# Designing a minibinder against a Clostridium senegalense peptide modification protein

A leucine sits in the middle of this site, on a helix that also presents glutamates and a tyrosine. It belongs to the CXXX repeat peptide modification system protein of Clostridium senegalense, the target of an 82-residue minibinder. All the structures and binding effects described here come from computation, and none has been measured.

Target sequence, possibly one domain of the protein: MKVMGYIDTYEKNKILVIYEKMLALKELSYSVEDYVDNKEEKNSLIKSIKLDFSNEEINYEKNWNELIKKYNWKIDSSENLILNFNDNTVLIKE

Starting binder: EEELLEKLKKLKKKAKGGGGDDDFSEEEKELILKALKIFLKMLSGIDDDPPDDEESVNSAREVRKLLRSFIRGIEKARKKQQ

Predicted starting complex, target first:
Amino acid sequence: MKVMGYIDTYEKNKILVIYEKMLALKELSYSVEDYVDNKEEKNSLIKSIKLDFSNEEINYEKNWNELIKKYNWKIDSSENLILNFNDNTVLIKE
Amino acid sequence: EEELLEKLKKLKKKAKGGGGDDDFSEEEKELILKALKIFLKMLSGIDDDPPDDEESVNSAREVRKLLRSFIRGIEKARKKQQ
């Protein structure tokens, strides 16, 4: 891993809230699959969860792209970027 | 949050009465469905636009914690019915 830089707490929290929502939505989808027996209710809930998850994915990428521009990181995409939420370090997995 | 904890308490209390595989009553199944819908609504309501967002991070983490606690309760109820 290579250190790309350091971001401030506001920027970290913007990424972190989206990340936590995505994890919660994924966990919620598994729980719906496992514990909802009514097929119509299950399918409706899964569809809503997938829509929310997709919207959060777009928001996640948008926020990363803003950071790439702000800090002039010489990379093509956010795909391999990792944020250390404890010390606000941005790393790239190569 | 307090409303969700009360629903979890009711679910744990009712789990004692099941029999057979995946034998939640229709009332218990409806409670589970309602709880999962509440989790989705809570997540959808978390605002990620405040300047600080620390409160929103904490809210998202609390929802995950509550969901995990809820699932643990369901699993314990299923094991007792076995």

The binder's second and third helices surround that leucine, Leu28, while the loop between them reaches the target's Lys21 and Asn59. Each round makes substitutions in the template, the best binder so far, and is compared with it.

## Round 1: K29F, S56R, V57T, R64H

Predicted affinity decreases sharply with K29F, S56R, V57T and R64H, and no reliable complex emerges. In the template, Lys29 pairs with the target's Asp37, Arg64 bridges its Glu20 and Glu27, and Ser56 and Val57 touch its Val17. Phenylalanine and neutral histidine cannot form salt bridges, a plausible cause, though no substitution is isolated.

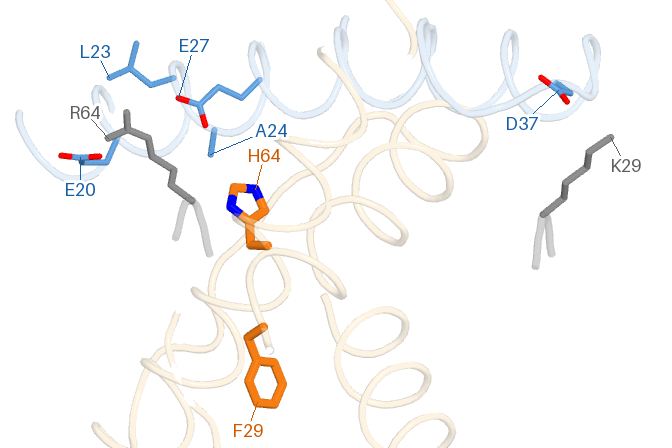
R64H and K29F, overlaid on the template pose near target Glu20, Glu27 and Asp37, with old side chains gray, new ones orange and target residues blue. Only one of the repeated predictions is pictured each time, with dashes for its possible hydrogen bonds; the description keeps to bonds found in a majority of the models.

## Round 2: K29E, K37E, D49F, S56D

K29E, K37E, D49F and S56D are predicted to be strongly deleterious. The binding mode becomes uncertain. The binder's Lys29 and Lys37 pair with the target's Asp37 and Glu41, so reversing their charges probably turns attraction into repulsion. S56D also brings charge toward the target's Val17, while the binder's Asp49 has little contact to lose.

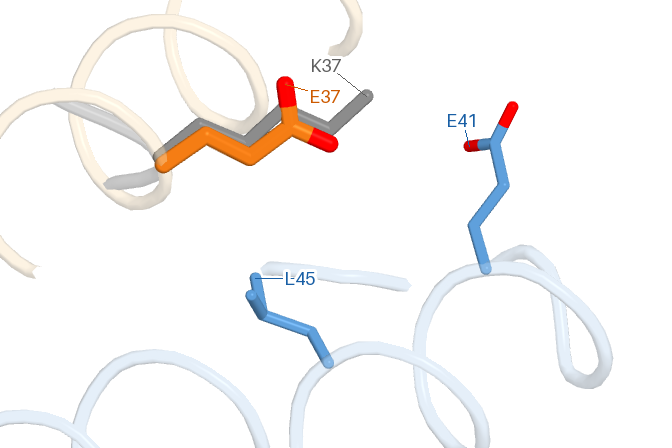
K37E beside target Glu41 and Leu45.

## Round 3: K29N, S56I

The pair K29N and S56I is expected to reduce affinity greatly. Again the binder cannot be placed reliably. Asparagine lacks the charge to pair with the target's Asp37, and isoleucine may be too bulky beside its Val17. Both binder positions change in every round so far, so their effects remain entangled.

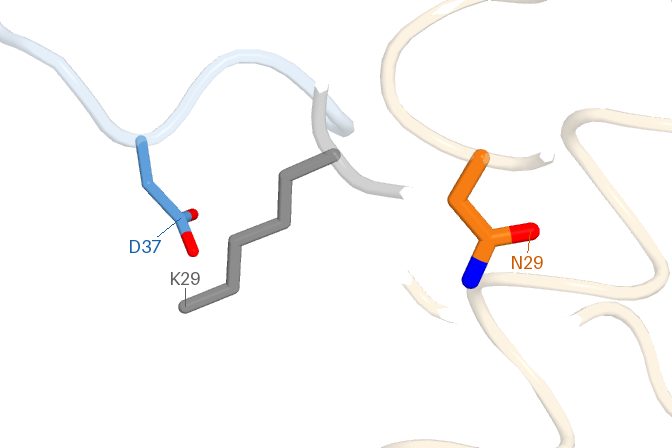
K29N near target Asp37, overlaid on the template pose.

## Round 4: L36S, L40F

With L36S and L40F, the modelled interface deteriorates severely, leaving no dependable arrangement. Both template leucines cover the target's Leu28, with Leu36 also reaching its Val32 and Leu40 its Ile49. Serine probably leaves that hydrophobic surface poorly covered, and phenylalanine may fit awkwardly.

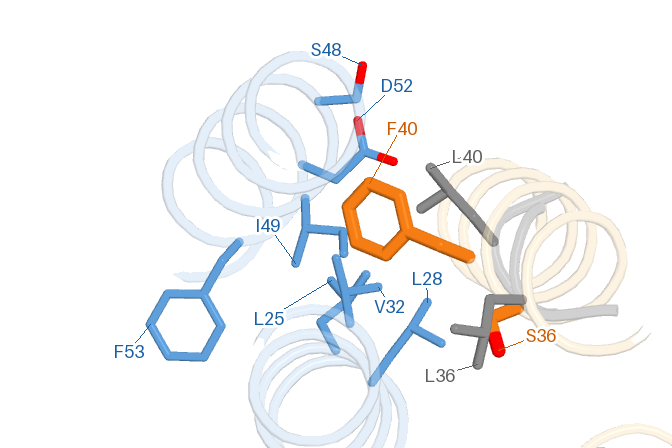
L40F and L36S, overlaid on the template pose near target Leu28, Val32, Ile49 and Asp52.

## Round 5: A60S, R61L

A60S and R61L are predicted to be harmful. Both new side chains still touch the target's Glu20, but the salt bridge from the binder's Arg61 disappears, as does packing between its Ile46 and the target's Lys21. The lost charge pair is a likely contributor.

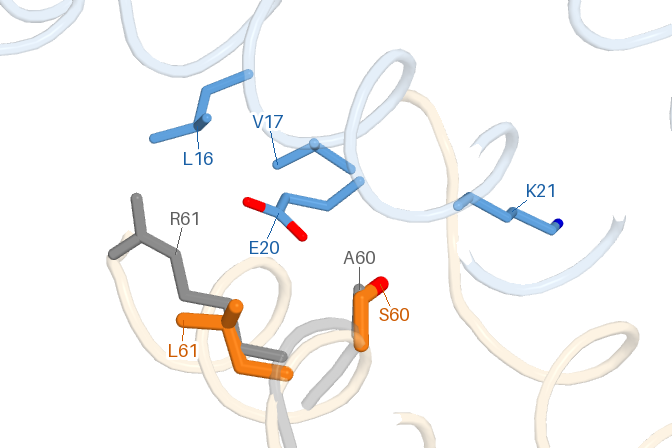
A60S and R61L beside target Val17, Glu20 and Lys21.

## Round 6: L36F, L43M, E54K, E75F

Combining L36F, L43M, E54K and E75F lowers predicted affinity. The binder's Phe36 extends its contacts to the target's Tyr35 and Val36, and its Met43 adds the target's Leu28. Binder position 54 stays peripheral, while Phe75 gives up a hydrogen bond to the target's Tyr35. The contacts offer no clear explanation, but broader packing does not guarantee a gain.

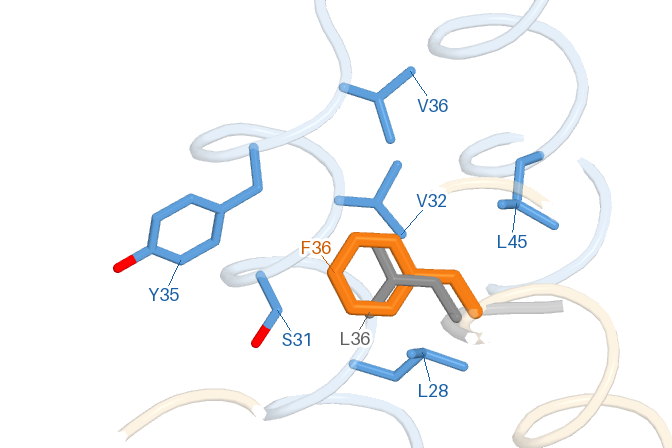
L36F among target Leu28, Val32, Tyr35 and Val36.

## Round 7: L43N, P51L, V57I, R61K

A large drop in predicted affinity follows L43N, P51L, V57I and R61K. The model finds no convincing placement. L43N puts an amide against the target's nonpolar Ala24 and Leu25, where it may lack hydrogen-bond partners. The other substitutions could alter the binder's loop shape and its fit against the target's Val17 and Glu20.

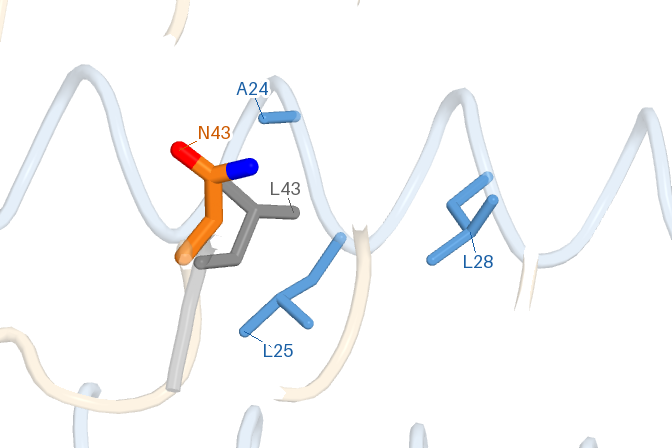
L43N near target Ala24, Leu25 and Leu28, overlaid on the template pose.

## Round 8: D48V, R68K

D48V with R68K is expected to reduce affinity. The binder's Val48 escapes repulsion from the target's Glu56 and settles against its Val17, Ile18 and Lys21, but loses the hydrogen bond to its Asn59. The binder's Lys68 only grazes the target's Glu27, where arginine forms a salt bridge. These polar losses may outweigh the new packing.

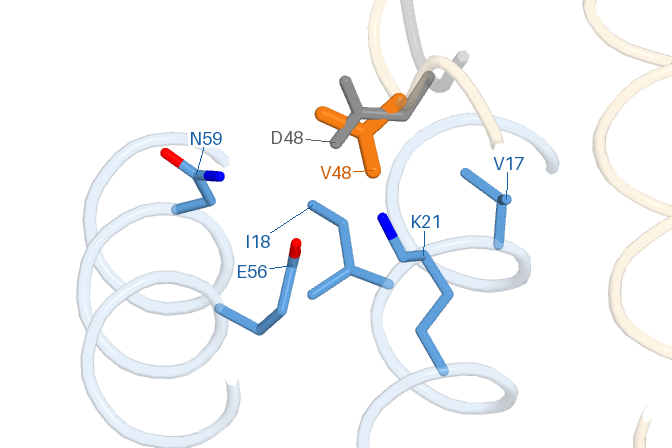
D48V among target Val17, Ile18, Lys21, Glu56 and Asn59.

## Round 9: L33F, E75F

The modelled interface deteriorates with L33F and E75F. The binder's Phe33 gains contact with the target's Leu45, but its Lys37 stops pairing with the target's Glu41, and its Glu30 now lies near that same acid. The ring may disturb this charged edge, although E75F also removes the hydrogen bond to the target's Tyr35.

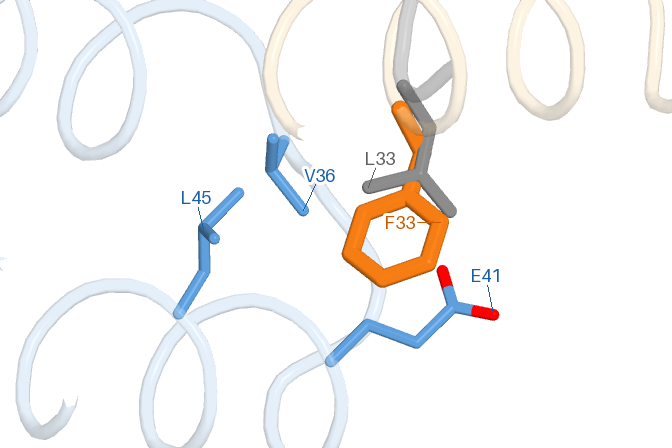
L33F beside target Val36, Glu41 and Leu45.

## Round 10: K37L, V57A, I71F, E75N

K37L, V57A, I71F and E75N are predicted to be deleterious. The binder shifts, bringing its Phe71 against the target's Leu28 and letting its Asn75 hydrogen-bond to the target's Glu27 and Ser31. Salt bridges to the target's Asp37 and Glu41 vanish, and the binder's Ala57 makes no lasting contact. The new interactions apparently fail to compensate.

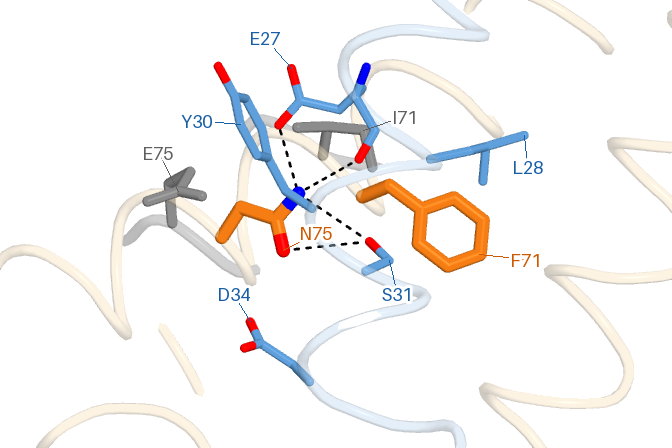
E75N and I71F near target Glu27, Leu28 and Ser31, with the old binder overlaid on the new pose.

## Round 11: L33A, E54M

L33A and E54M are predicted to be neutral, and the template stays. The binder's Ala33 largely withdraws from the target's Val36 and Glu41, while its Met54, like the glutamate before it, just brushes the target's Asn13. Leucine's packing at this edge therefore seems dispensable.

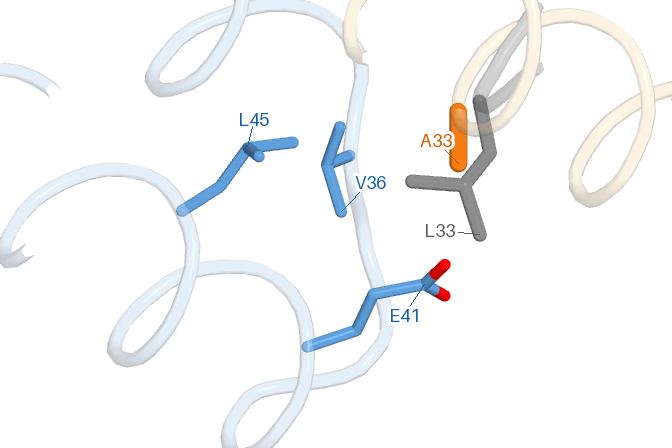
L33A near target Val36, Glu41 and Leu45.

## Round 12: L40A, R68Y

L40A and R68Y are expected to reduce affinity substantially. No trustworthy complex results. Alanine would leave a gap over the target's Leu28 and Ile49, and tyrosine cannot replace the salt bridge to its Glu27. Either loss could be responsible.

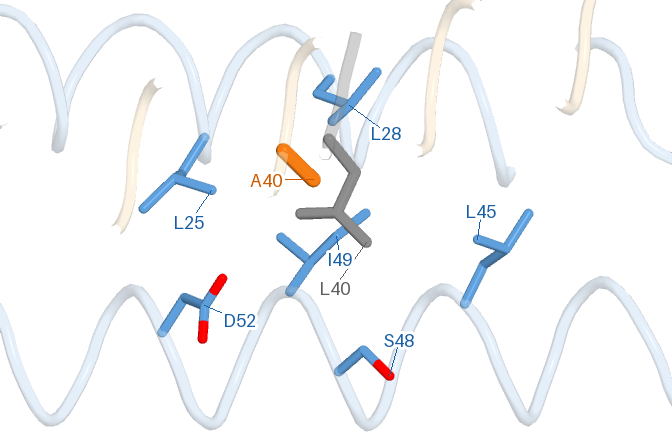
L40A, overlaid on the template pose near target Leu28, Leu45, Ile49 and Asp52.

## Round 13: P51I, A60I, R61V, L67E

Predicted affinity falls steeply with P51I, A60I, R61V and L67E. The binder's Glu67 hydrogen-bonds to the target's Ser31 and Leu28 backbone but sits close to its Glu27, probably causing repulsion. The binder's Val61 also forfeits the salt bridge to the target's Glu20. Within the binder, Ile60 gains contacts and Ile51 makes no lasting ones.

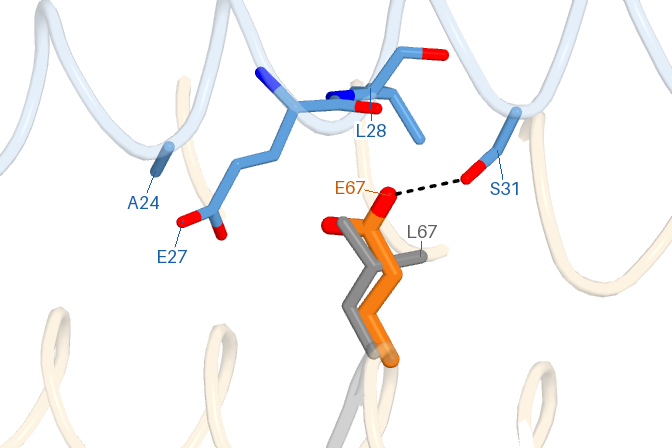
L67E beside target Glu27, Leu28 and Ser31.

## Round 14: K37L, R64W

K37L and R64W are predicted to be very harmful, with the binder's placement left unresolved. Together they remove the charges that pair with the target's Glu41, Glu20 and Glu27. Tryptophan may also fit poorly where the binder's flexible Arg64 crosses the target's Leu23 and Ala24.

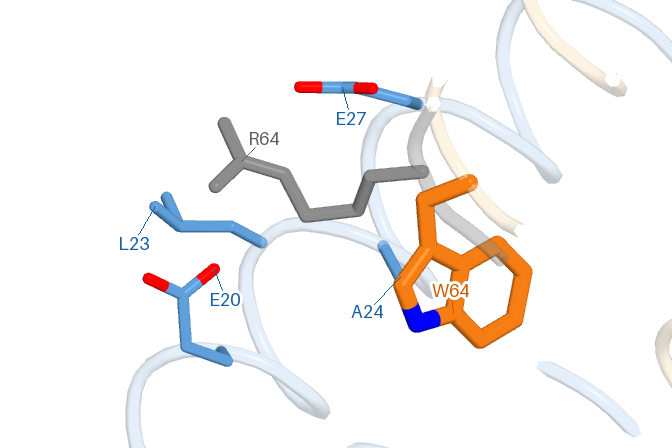
R64W near target Glu20, Leu23, Ala24 and Glu27, overlaid on the template pose.

## Round 15: R68K, K79A

With R68K and K79A, predicted affinity decreases. Binder position 79 has no persistent target contact in either form, which points to R68K. Lysine keeps the charge yet loses the salt bridge to the target's Glu27, suggesting that arginine's reach and broad guanidinium group matter here.

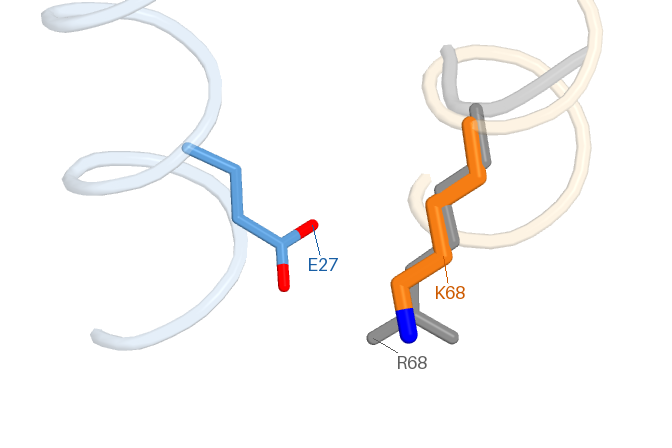
R68K near target Glu27.

## Round 16: S56A, L67N

S56A and L67N are predicted to be beneficial, and this variant becomes the template. The binder's Ala56 keeps contact with the target's Val17. Its Asn67 still touches the target's Leu28 and adds hydrogen bonds to Ser31 and the Glu27 backbone there. A neutral amide may suit this spot by bonding without glutamate's repulsion, though neither substitution is tested alone.

Elsewhere, the binder's Ile32 meets the target's Tyr35. In the binder's loop, Asp47 pairs with the target's Lys21 but nears its Glu56, while Asp48 disengages and Ile46 loses a backbone hydrogen bond.

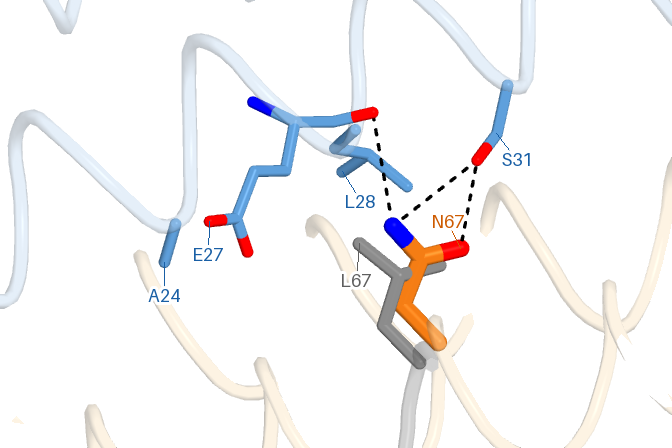
L67N beside target Glu27, Leu28 and Ser31.

## Round 17: L8A, L40H, D48T, E75K

The modelled interface improves with L8A, L40H, D48T and E75K, and all are carried into the new template. The binder's His40 retains contact with the target's Leu28 and Ile49, adds its Leu45 and Ser48, and hydrogen-bonds to its Asp52. Histidine plausibly suits this boundary between nonpolar and acidic surface.

The binder's Thr48, unlike the disengaged aspartate, touches the target's Lys21 and hydrogen-bonds to its Glu56 and Asn59. The binder's Asp49 now pairs with the target's Lys62, and backbone bonds from binder Leu43 and Ile46 replace Asp47's salt bridge to target Lys21. Binder Ala8 lies outside the interface, and Lys75 loses the hydrogen bond to target Tyr35. No single substitution can take the credit.

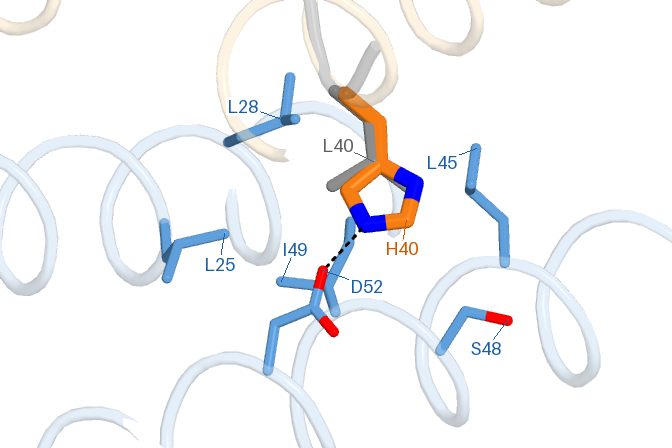
L40H among target Leu28, Leu45, Ser48, Ile49 and Asp52.

## Round 18: F39L, T48V, D49N, R68K

F39L, T48V, D49N and R68K are expected to reduce affinity, so the template is kept. The binder's Leu39 still meets the target's Leu28, but its Val48, lacking a hydroxyl, abandons the target's Glu56 and Asn59 for Val17 and Ile18. The binder's Asn49 trades the salt bridge with target Lys62 for a hydrogen bond to target Lys14, and its Lys68 leaves target Glu27. These polar losses probably add up.

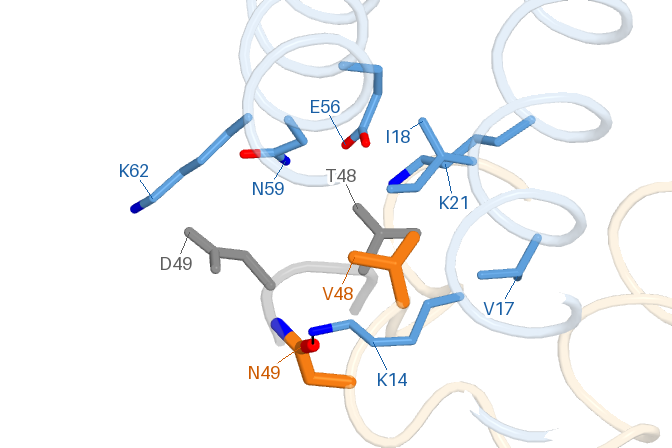
T48V and D49N near target Lys14, Val17, Ile18, Glu56, Asn59 and Lys62.

## What this target wants from a binder

The best design is the round 17 template, carrying L8A, L40H, D48T, S56A, L67N and E75K. Its interface is confidently modelled, and its predicted affinity is far above the starting binder's.

Final binder: EEELLEKAKKLKKKAKGGGGDDDFSEEEKELILKALKIFHKMLSGIDTDPPDDEEAVNSAREVRKLNRSFIRGIKKARKKQQ

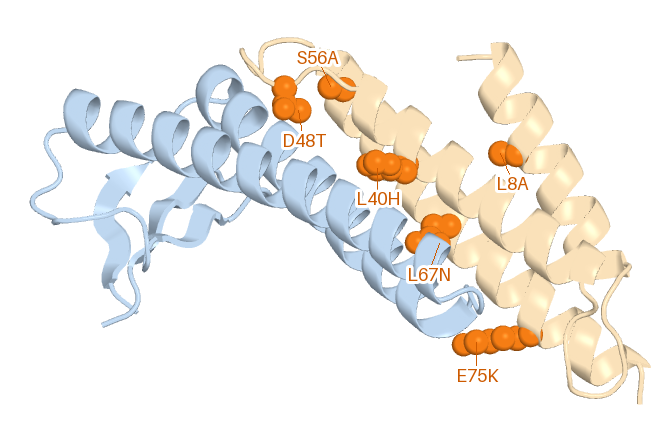
The final complex, with the target pale blue, the binder pale orange and side chains that differ from the start as orange spheres.

The predictions favor a hydrophobic center, with the binder's Leu36, Phe39 and Leu43 covering the target's Leu28, Val32 and Leu25. They also favor positive charge facing the target's acids: binder Lys29 and Lys37 opposite Asp37 and Glu41, and binder Arg61, Arg64 and Arg68 along Glu20 and Glu27.

At the borders, the preferred binder uses side chains that both pack and hydrogen-bond: His40 toward target Asp52, Thr48 toward target Glu56 and Asn59, and Asn67 toward target Ser31. Its Asp49 pairs with the target's Lys62, and its compact Ala56 and Val57 rest against the target's Val17.

The predictions argue against acids facing acids, small or polar replacements for the binder's Leu36 and Leu43, lysine at its position 68, and trading polar contacts for extra bulk. Since substitutions always come in groups, these preferences are inferences from combinations.